The nanobody covers a mostly helical surface of the flagellar protein FlgN, where leucines and other nonpolar side chains lie among acidic and basic ones and a short loop adds to the contact area. FlgN is a bacterial chaperone that looks after hook-associated proteins before they are exported. Everything said here about structure and binding comes from computation; nothing has been measured at the bench.

Target, FlgN: MSHTTSTYFNKLTENLEDQIKIYRHLLEIVRKEKDILVAAELDELNENNRAKEAMLLKLRGLETQRMRLTTDLSSSLNLSVEAPRLLEIANHLNEAQGDRLRNLHSVLTLLLKRVQEYNKQNETLVNSALQNITGAMNALRDSLKEKPTYERKGDKKPTTSRSGQLVSREA
Starting nanobody: EVQLVESGGGLVQAGGSLRLSCAASGSISNFNGVGWYRQAPGKQRVVVASIDFLARIKYSNSVKGRFTISRDNAKNTVYLQMNSLKPEDTAVYYCWLGNIGDVDYWGQGTQVTVSS

Backbone model:
Amino acid sequence: MSHTTSTYFNKLTENLEDQIKIYRHLLEIVRKEKDILVAAELDELNENNRAKEAMLLKLRGLETQRMRLTTDLSSSLNLSVEAPRLLEIANHLNEAQGDRLRNLHSVLTLLLKRVQEYNKQNETLVNSALQNITGAMNALRDSLKEKPTYERKGDKKPTTSRSGQLVSREA
Amino acid sequence: EVQLVESGGGLVQAGGSLRLSCAASGSISNFNGVGWYRQAPGKQRVVVASIDFLARIKYSNSVKGRFTISRDNAKNTVYLQMNSLKPEDTAVYYCWLGNIGDVDYWGQGTQVTVSS
């Protein structure tokens, strides 16, 4: 429509294409993370987490830019809405431009869901491992209670516990 | 499709604390982000804290160490614990859900006022 509108549209599609590239990298990172966790290779896990962090930082910057571009594009189309929606903006563009935005949105939606699925599987794997370790520790403590030592009378095992020493799940 | 209702705002003295809650009418686990924005009078709405779709937490520099974001997916609720509040934290606080490449859902906002 206007030169300004065309500029915002082009920048928005470039932003969405860059987001797709980041999500594809994240998908490979979370797929690799599953294999690393199964193999218990801690050095590789740390390296993979650094790569994940770098991609997420880039994605945050792209998302911030997208919010501005969506707002600017909506204003240039005279859409006085408080929260401009990508698919609604697509309806106010020509058919080719609208179809391009709908396609980019569809690809992003698929990639996000795939990355989330792997991430949830990886979190479940980690949590199951932690649960098994905790259960084994509790069973060992219960086994020691059921088999009292036969040391001489006055058998008092000092019960010294350090609460909280194995808890480290903070974000 | 999803409605967000914030609560827990109010008037508090500097150095005090508030806990904001955001109840969602649907699941919050499938969005690319959940978080809190704030808007002071005459200023633009800016991010305060967020949790992304991989559960990473980020804070703006102005609130790091004082604010803590959390969520309870079973209750579809997002929280913001605000400690050591300052007068510059005075704003309307908005709950936010980021949708994939499209619609962002916003609450109606809750006023936080920090008096000196």

Numbering runs sequentially along each chain, so the nanobody positions don't follow an antibody scheme. In the starting model, F53 in CDR2 sits among the target's Y23, L56, L59, L112, V115 and Q116. Nearby, R56 and K58 both form salt bridges with the target's E53. In CDR3, I100 lies against L108 and L112, while D104 pairs with the target's R66. This is the first baseline.

The first variant is N32L/G101D. In CDR1, N32 rests on the target's L112; in CDR3, G101 makes only slight contact with R66, L86 and H105. The pair comes out ahead in the prediction and becomes the baseline. L32 now reaches the target's E63 as well as L112, and D101 hydrogen-bonds to H105 and, backbone to backbone, to L86. The binder also shifts in its pose. An acidic side chain near a histidine is a plausible gain, but the two substitutions aren't separated.

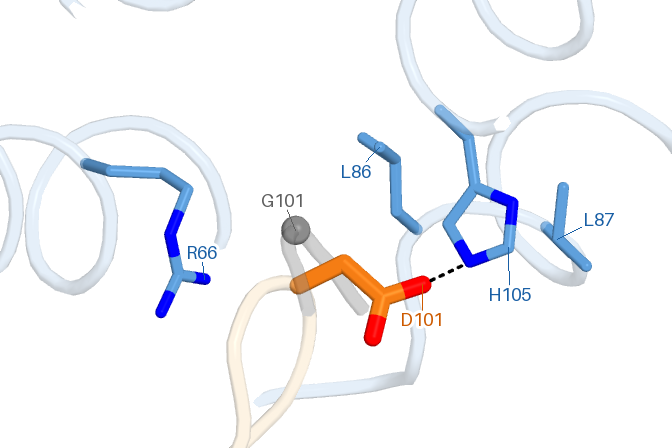
Close-up of G101D with the target's R66, L86, L87 and H105; the old side chain is gray, the new one orange and the target's residues blue. The close-ups each come from a single predicted structure, whose polar contacts are dashed; a bond that most other predictions lack is treated as absent in the text.

Next is D102E, also in CDR3. D102 forms a salt bridge with the target's R85, packs against it, and hydrogen-bonds to R66 through its backbone. Computed binding goes down sharply, and the baseline stays. The model gives no trustworthy placement for E102. Glutamate keeps the charge and adds only length, so the contacts don't account for so large a drop.

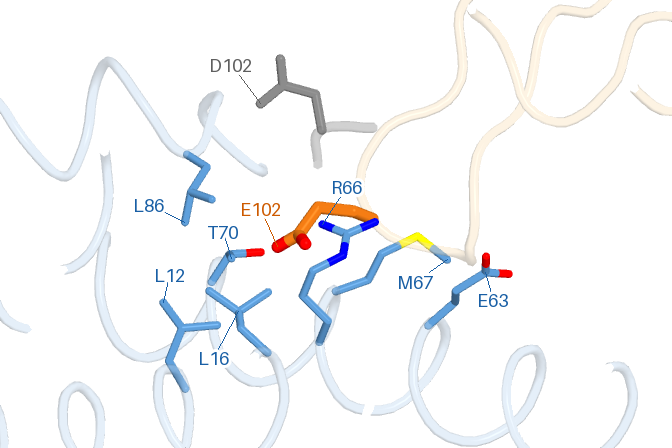
Close-up of D102E, laid onto the earlier design's pose, with target residues including E63, R66, M67 and L86.

I100V trims a CDR3 side chain that touches the target's Y23, L108 and L112, at a residue whose backbone hydrogen-bonds to R66. Predicted affinity is far lower, so I100 remains. No reliable position emerges for V100. Valine is slightly smaller than isoleucine, and probably fills this nonpolar site less well.

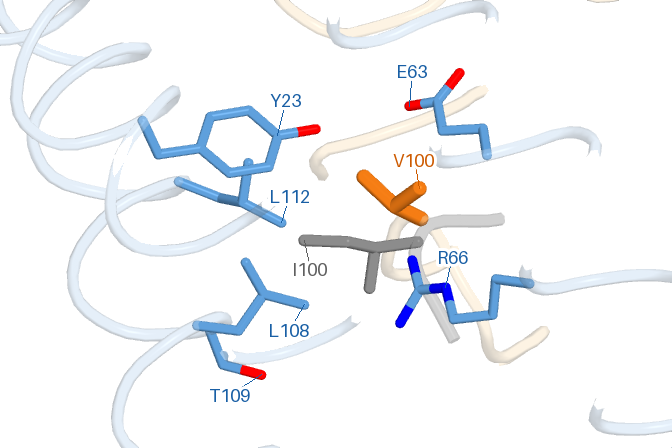
Close-up of I100V with the target's Y23, E63, R66, L108, T109 and L112.

In CDR2, A55G removes a single methyl group from a residue that only brushes the target's N119 and E123. The variant falls far behind in the prediction and is set aside, with its interface left unresolved. So little contact is at stake that the cause may lie in the loop itself, since glycine is more flexible than alanine.

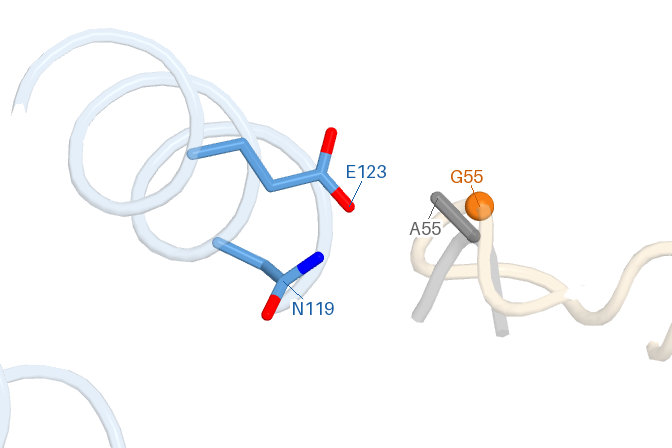
Close-up of A55G, laid onto the earlier design's pose, with the target's N119 and E123.

L54I alters the neighboring CDR2 residue. L54 packs against the target's K52, L56 and N119, and its backbone hydrogen-bonds to N119. Computed binding drops by a wide margin, and L54 is kept. The model can't place I54 with confidence. The two side chains are equally nonpolar and equal in size, so their different branching is the likelier issue.

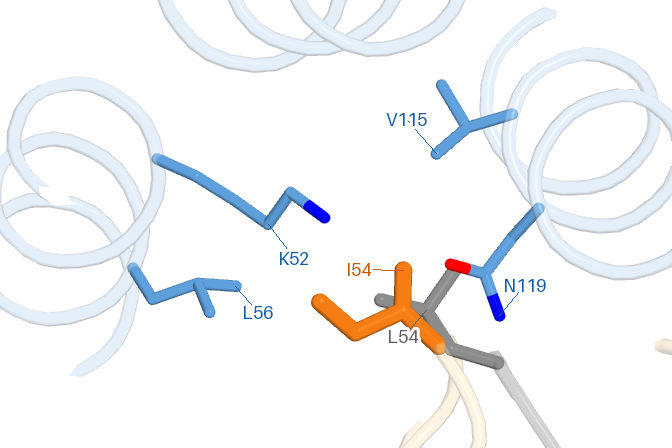
Close-up of L54I with the target's K52, L56, V115 and N119.

S29N/A55H pairs a CDR1 substitution with one in CDR2. S29 has no lasting contact with the target, and A55 has only its light touch on N119 and E123. The variant comes out behind in the prediction, though not drastically, and the baseline holds. H55 gains a hydrogen bond to the target's E123 and R56 packs against E53, while N29 still touches nothing and the pose shifts. These added contacts don't explain the loss, and the two substitutions can't be told apart.

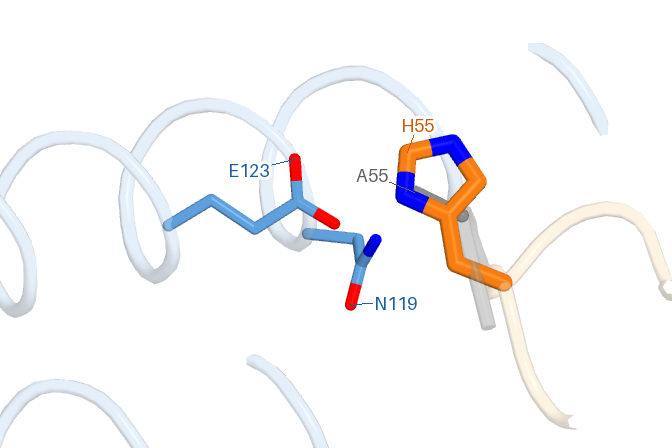
Close-up of A55H with the target's N119 and E123.

R56V replaces a CDR2 arginine that forms a salt bridge with the target's E53 and packs against the target's L56. Predicted affinity is much lower, and R56 stays. V56 has no dependable modelled position. Valine can offer a nonpolar surface to the leucine but nothing to answer the glutamate's charge, which probably matters here.

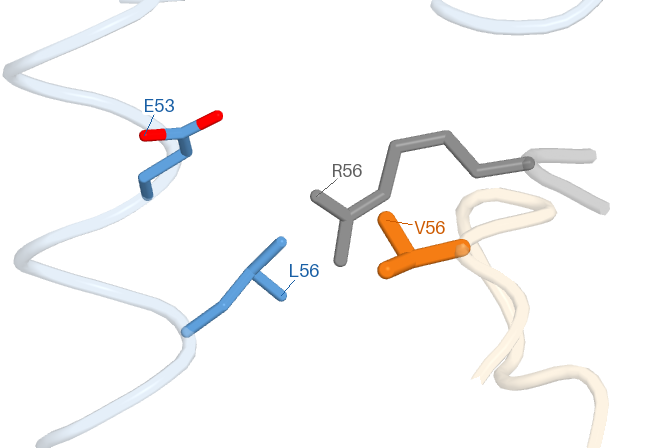
Close-up of R56V with the target's E53 and L56.

F53S tests the CDR2 residue with the broadest contacts: F53 packs against the target's Y23, L26, L56, L59, L112, V115 and Q116. Computed binding falls steeply, leaving the baseline as it is, and the modelled interface is no longer reliable. Serine is small and polar, so it likely leaves this largely nonpolar site poorly filled.

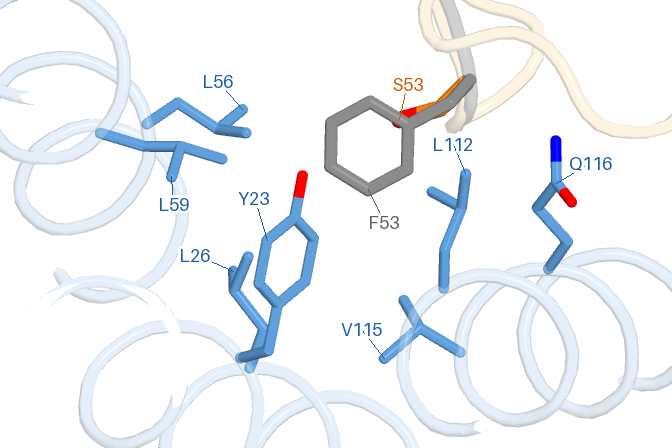
Close-up of F53S, laid onto the earlier design's pose, with the target's Y23, L26, L56, L59, L112, V115 and Q116.

D102M returns to the CDR3 aspartate that pairs with the target's R85 and hydrogen-bonds to R66 through its backbone. This variant comes out far ahead in the prediction, and M102 enters the baseline. Both of those polar links disappear; M102 packs against A83 and R85 instead. Elsewhere, the backbone of F31 gains a hydrogen bond to the target's Q116, while L32 loses E63. A long nonpolar side chain seems to suit this spot better than an acidic one.

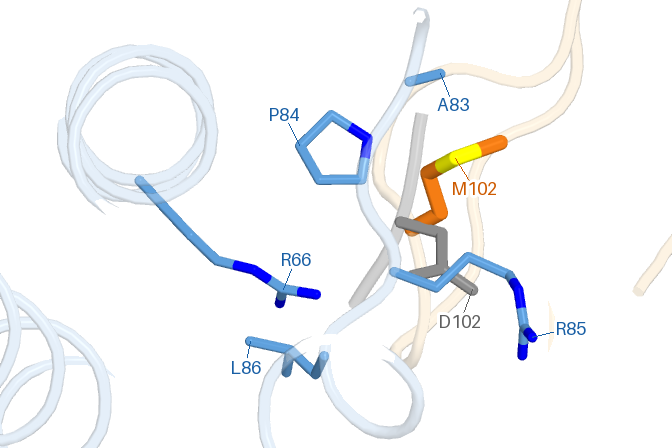
Close-up of D102M with the target's R66, A83, P84, R85 and L86.

F53M/D101M changes two loops at once. F53 has the broad nonpolar contacts already described. D101 forms a salt bridge with the target's R85, packs against R85 and L87, and hydrogen-bonds to the backbone of L86 and L87, with a further backbone-to-backbone bond to L86. Predicted affinity is far lower, so neither substitution is kept, and neither methionine is placed convincingly. Methionine can't replace the aspartate's charge or its side-chain hydrogen bonds, but this variant alone doesn't show which change does the harm.

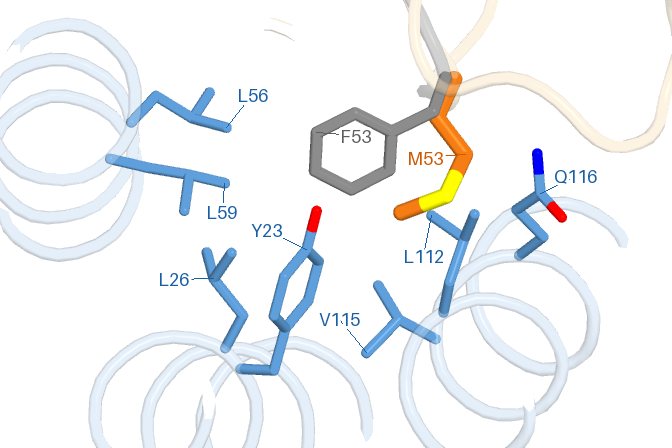
Close-up of F53M, laid onto the earlier design's pose, with the target's Y23, L26, L56, L59, L112, V115 and Q116.

F53M alone puts the same CDR2 substitution on the baseline, with D101 intact. Computed binding goes up, and M53 is carried forward. It packs against the target's Y23, L56 and L112, fewer residues than F53 touches, while its backbone gains a hydrogen bond to Q116. The site apparently needs a sizeable nonpolar side chain but not an aromatic one. The result also traces the previous variant's failure to D101M, alone or in combination with F53M.

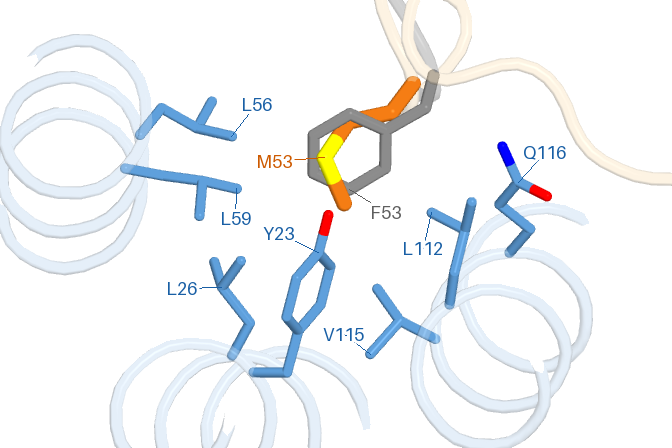
Close-up of F53M with the target's Y23, L26, L56, L59, L112, V115 and Q116.

V103L enlarges a CDR3 side chain that packs against the target's E63 and M67. The variant lands far behind in the prediction, and V103 remains. L103 contacts R85 instead; M53 loses the target's L56, and D101 loses its salt bridge with R85. Leucine's extra bulk may be too much for this position.

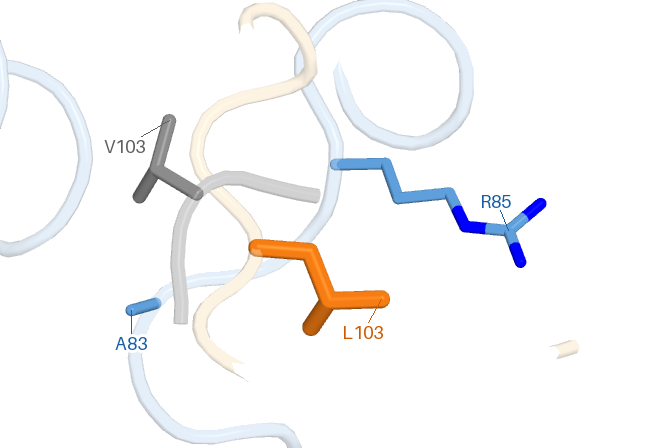
Close-up of V103L, with the old binder laid onto the new pose, showing the target's A83 and R85.

Y59L changes a residue at the end of CDR2 that has no steady contact with the target. Predicted affinity is essentially unchanged, and the baseline keeps Y59. L59 makes no steady contact either, which fits the flat result.

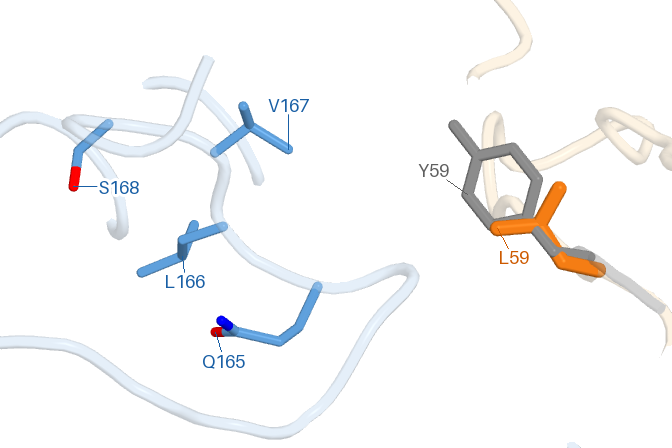
Close-up of Y59L with the target's Q165, L166, V167 and S168.

F31T swaps a CDR1 aromatic whose backbone hydrogen-bonds to the target's Q116. It comes out ahead in the prediction, and T31 joins the baseline. The backbone bond survives and N30 adds its own hydrogen bond to Q116, although L32 no longer packs against L112. The large aromatic ring appears unnecessary here.

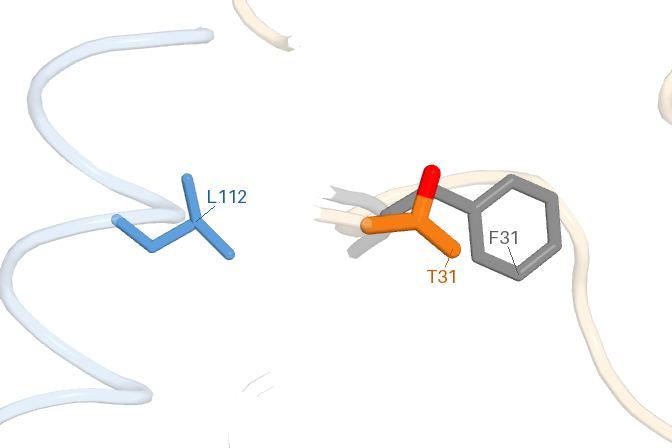
Close-up of F31T with the target's L112.

K58I/N99D removes a positive charge from CDR2 and adds a negative one to CDR3. K58 forms a salt bridge with the target's E53; N99 barely meets R66. Computed binding goes down heavily, and both original residues stay. I58 packs against R60, D99 has no steady contact, and the pose shifts. L32 regains L112 and M53 reaches V115, but M53 loses L56, and the contacts from E1 to R85 and from N30 to Q116 also go. Losing the lysine's pairing with E53 is a likely contributor, though N99D can't be excluded.

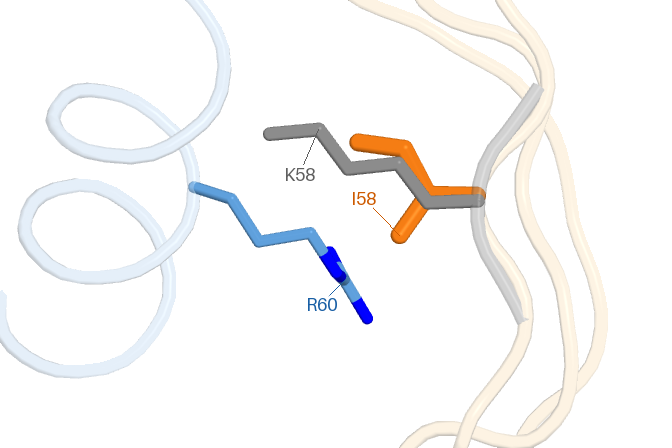
Close-up of K58I, with the old binder laid onto the new pose, showing the target's R60.

D101N removes the charge from a CDR3 residue that now packs against the target's R85, L87 and H105, forms a salt bridge with R85, and hydrogen-bonds to the backbone of L86 and L87. The variant ties with the baseline in the prediction and isn't adopted. N101 loses the salt bridge and the H105 contact but retains the hydrogen bonds to L86 and L87. E1 now pairs with R85 and M102 touches M67, while N30 loses Q116. Hydrogen bonding may matter more than charge at this position.

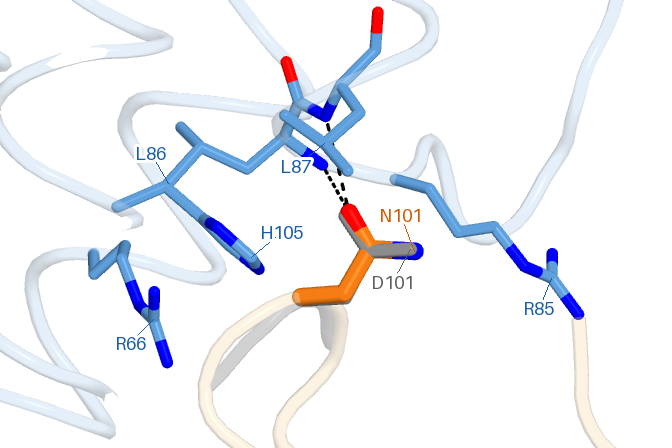
Close-up of D101N with the target's R66, R85, L86, L87 and H105.

L54S/D101W replaces the CDR2 leucine that packs against the target's K52, L56 and N119, along with the CDR3 aspartate that bonds to R85, L86 and L87. Predicted affinity is far lower, the baseline is untouched, and no credible interface is modelled. Serine gives up most of the nonpolar surface, and tryptophan is much larger than aspartate and can't carry its charge. Either change could be responsible.

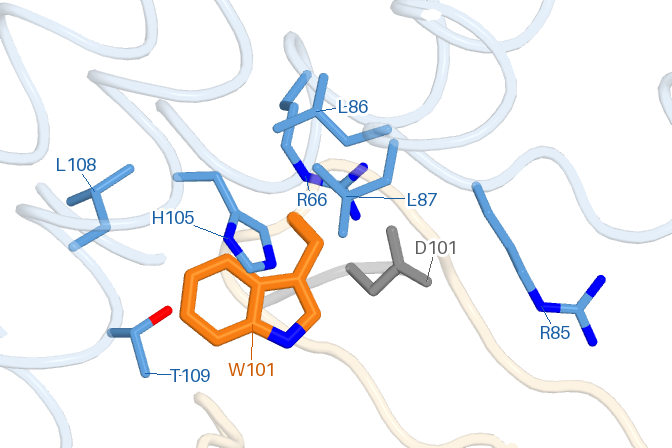
Close-up of D101W with target residues including R66, R85, L86, L87 and H105.

T31V/D104N combines a CDR1 residue whose backbone bonds to the target's Q116 with a CDR3 residue that packs against M67. Computed binding stays level, so the baseline keeps T31 and D104. V31 preserves the backbone bond, and N104 only grazes M67. Since the bond at 31 comes from the backbone, the change of side chain there may matter little.

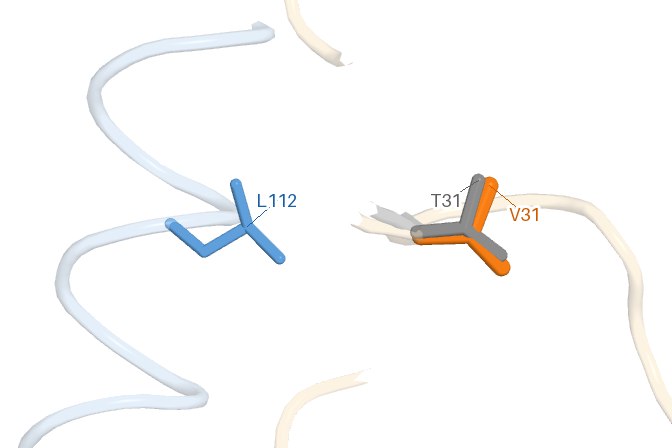
Close-up of T31V with the target's L112.

The best design is therefore the baseline carrying F31T, N32L, F53M, G101D and D102M, and it is predicted to bind far better than the starting nanobody.

Final nanobody: EVQLVESGGGLVQAGGSLRLSCAASGSISNTLGVGWYRQAPGKQRVVVASIDMLARIKYSNSVKGRFTISRDNAKNTVYLQMNSLKPEDTAVYYCWLGNIDMVDYWGQGTQVTVSS

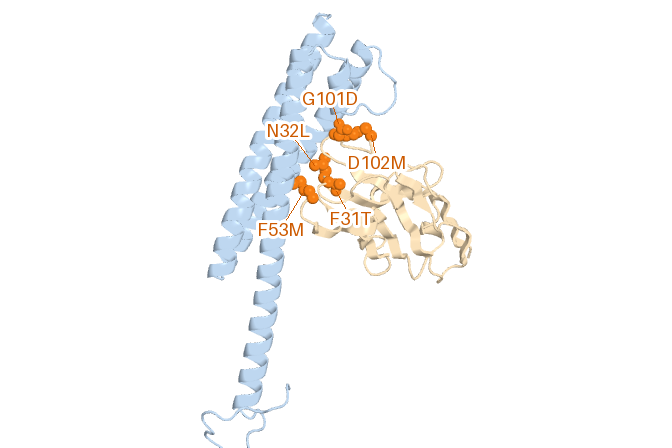
The whole final complex, with the target in pale blue, the binder in pale orange, and the side chains that differ from the start as orange spheres.

For this surface of FlgN, the predictions favor nonpolar side chains of the right shape at the center of the interface. Position 100 wants isoleucine, against the target's L108 and L112, and even valine is a poor substitute. Position 54 wants leucine rather than isoleucine; serine also fails there, though only alongside D101W. Position 53 wants a sizeable nonpolar residue, with methionine preferred to phenylalanine and serine strongly disfavored. Position 103 favors valine over the larger leucine.

The target's E53 calls for positive charge. R56 is supported by a substitution of its own, K58 only by one made together with N99D. At position 101, aspartate and asparagine score alike, so a side chain that can hydrogen-bond to the backbone of L86 and L87 seems to be what counts; methionine and tryptophan there appear only in failed combinations. Position 102, beside R85, favors methionine over either acidic residue.

Small changes away from the main contacts still deserve caution: alanine is the safest choice at 55, since glycine is much worse and histidine, tested with S29N, is also worse. Position 31 does better with threonine than with phenylalanine, and 59 tolerates leucine. Valine at 31 and asparagine at 104 look neutral together. The benefit of L32 remains uncertain, because it arrives with G101D.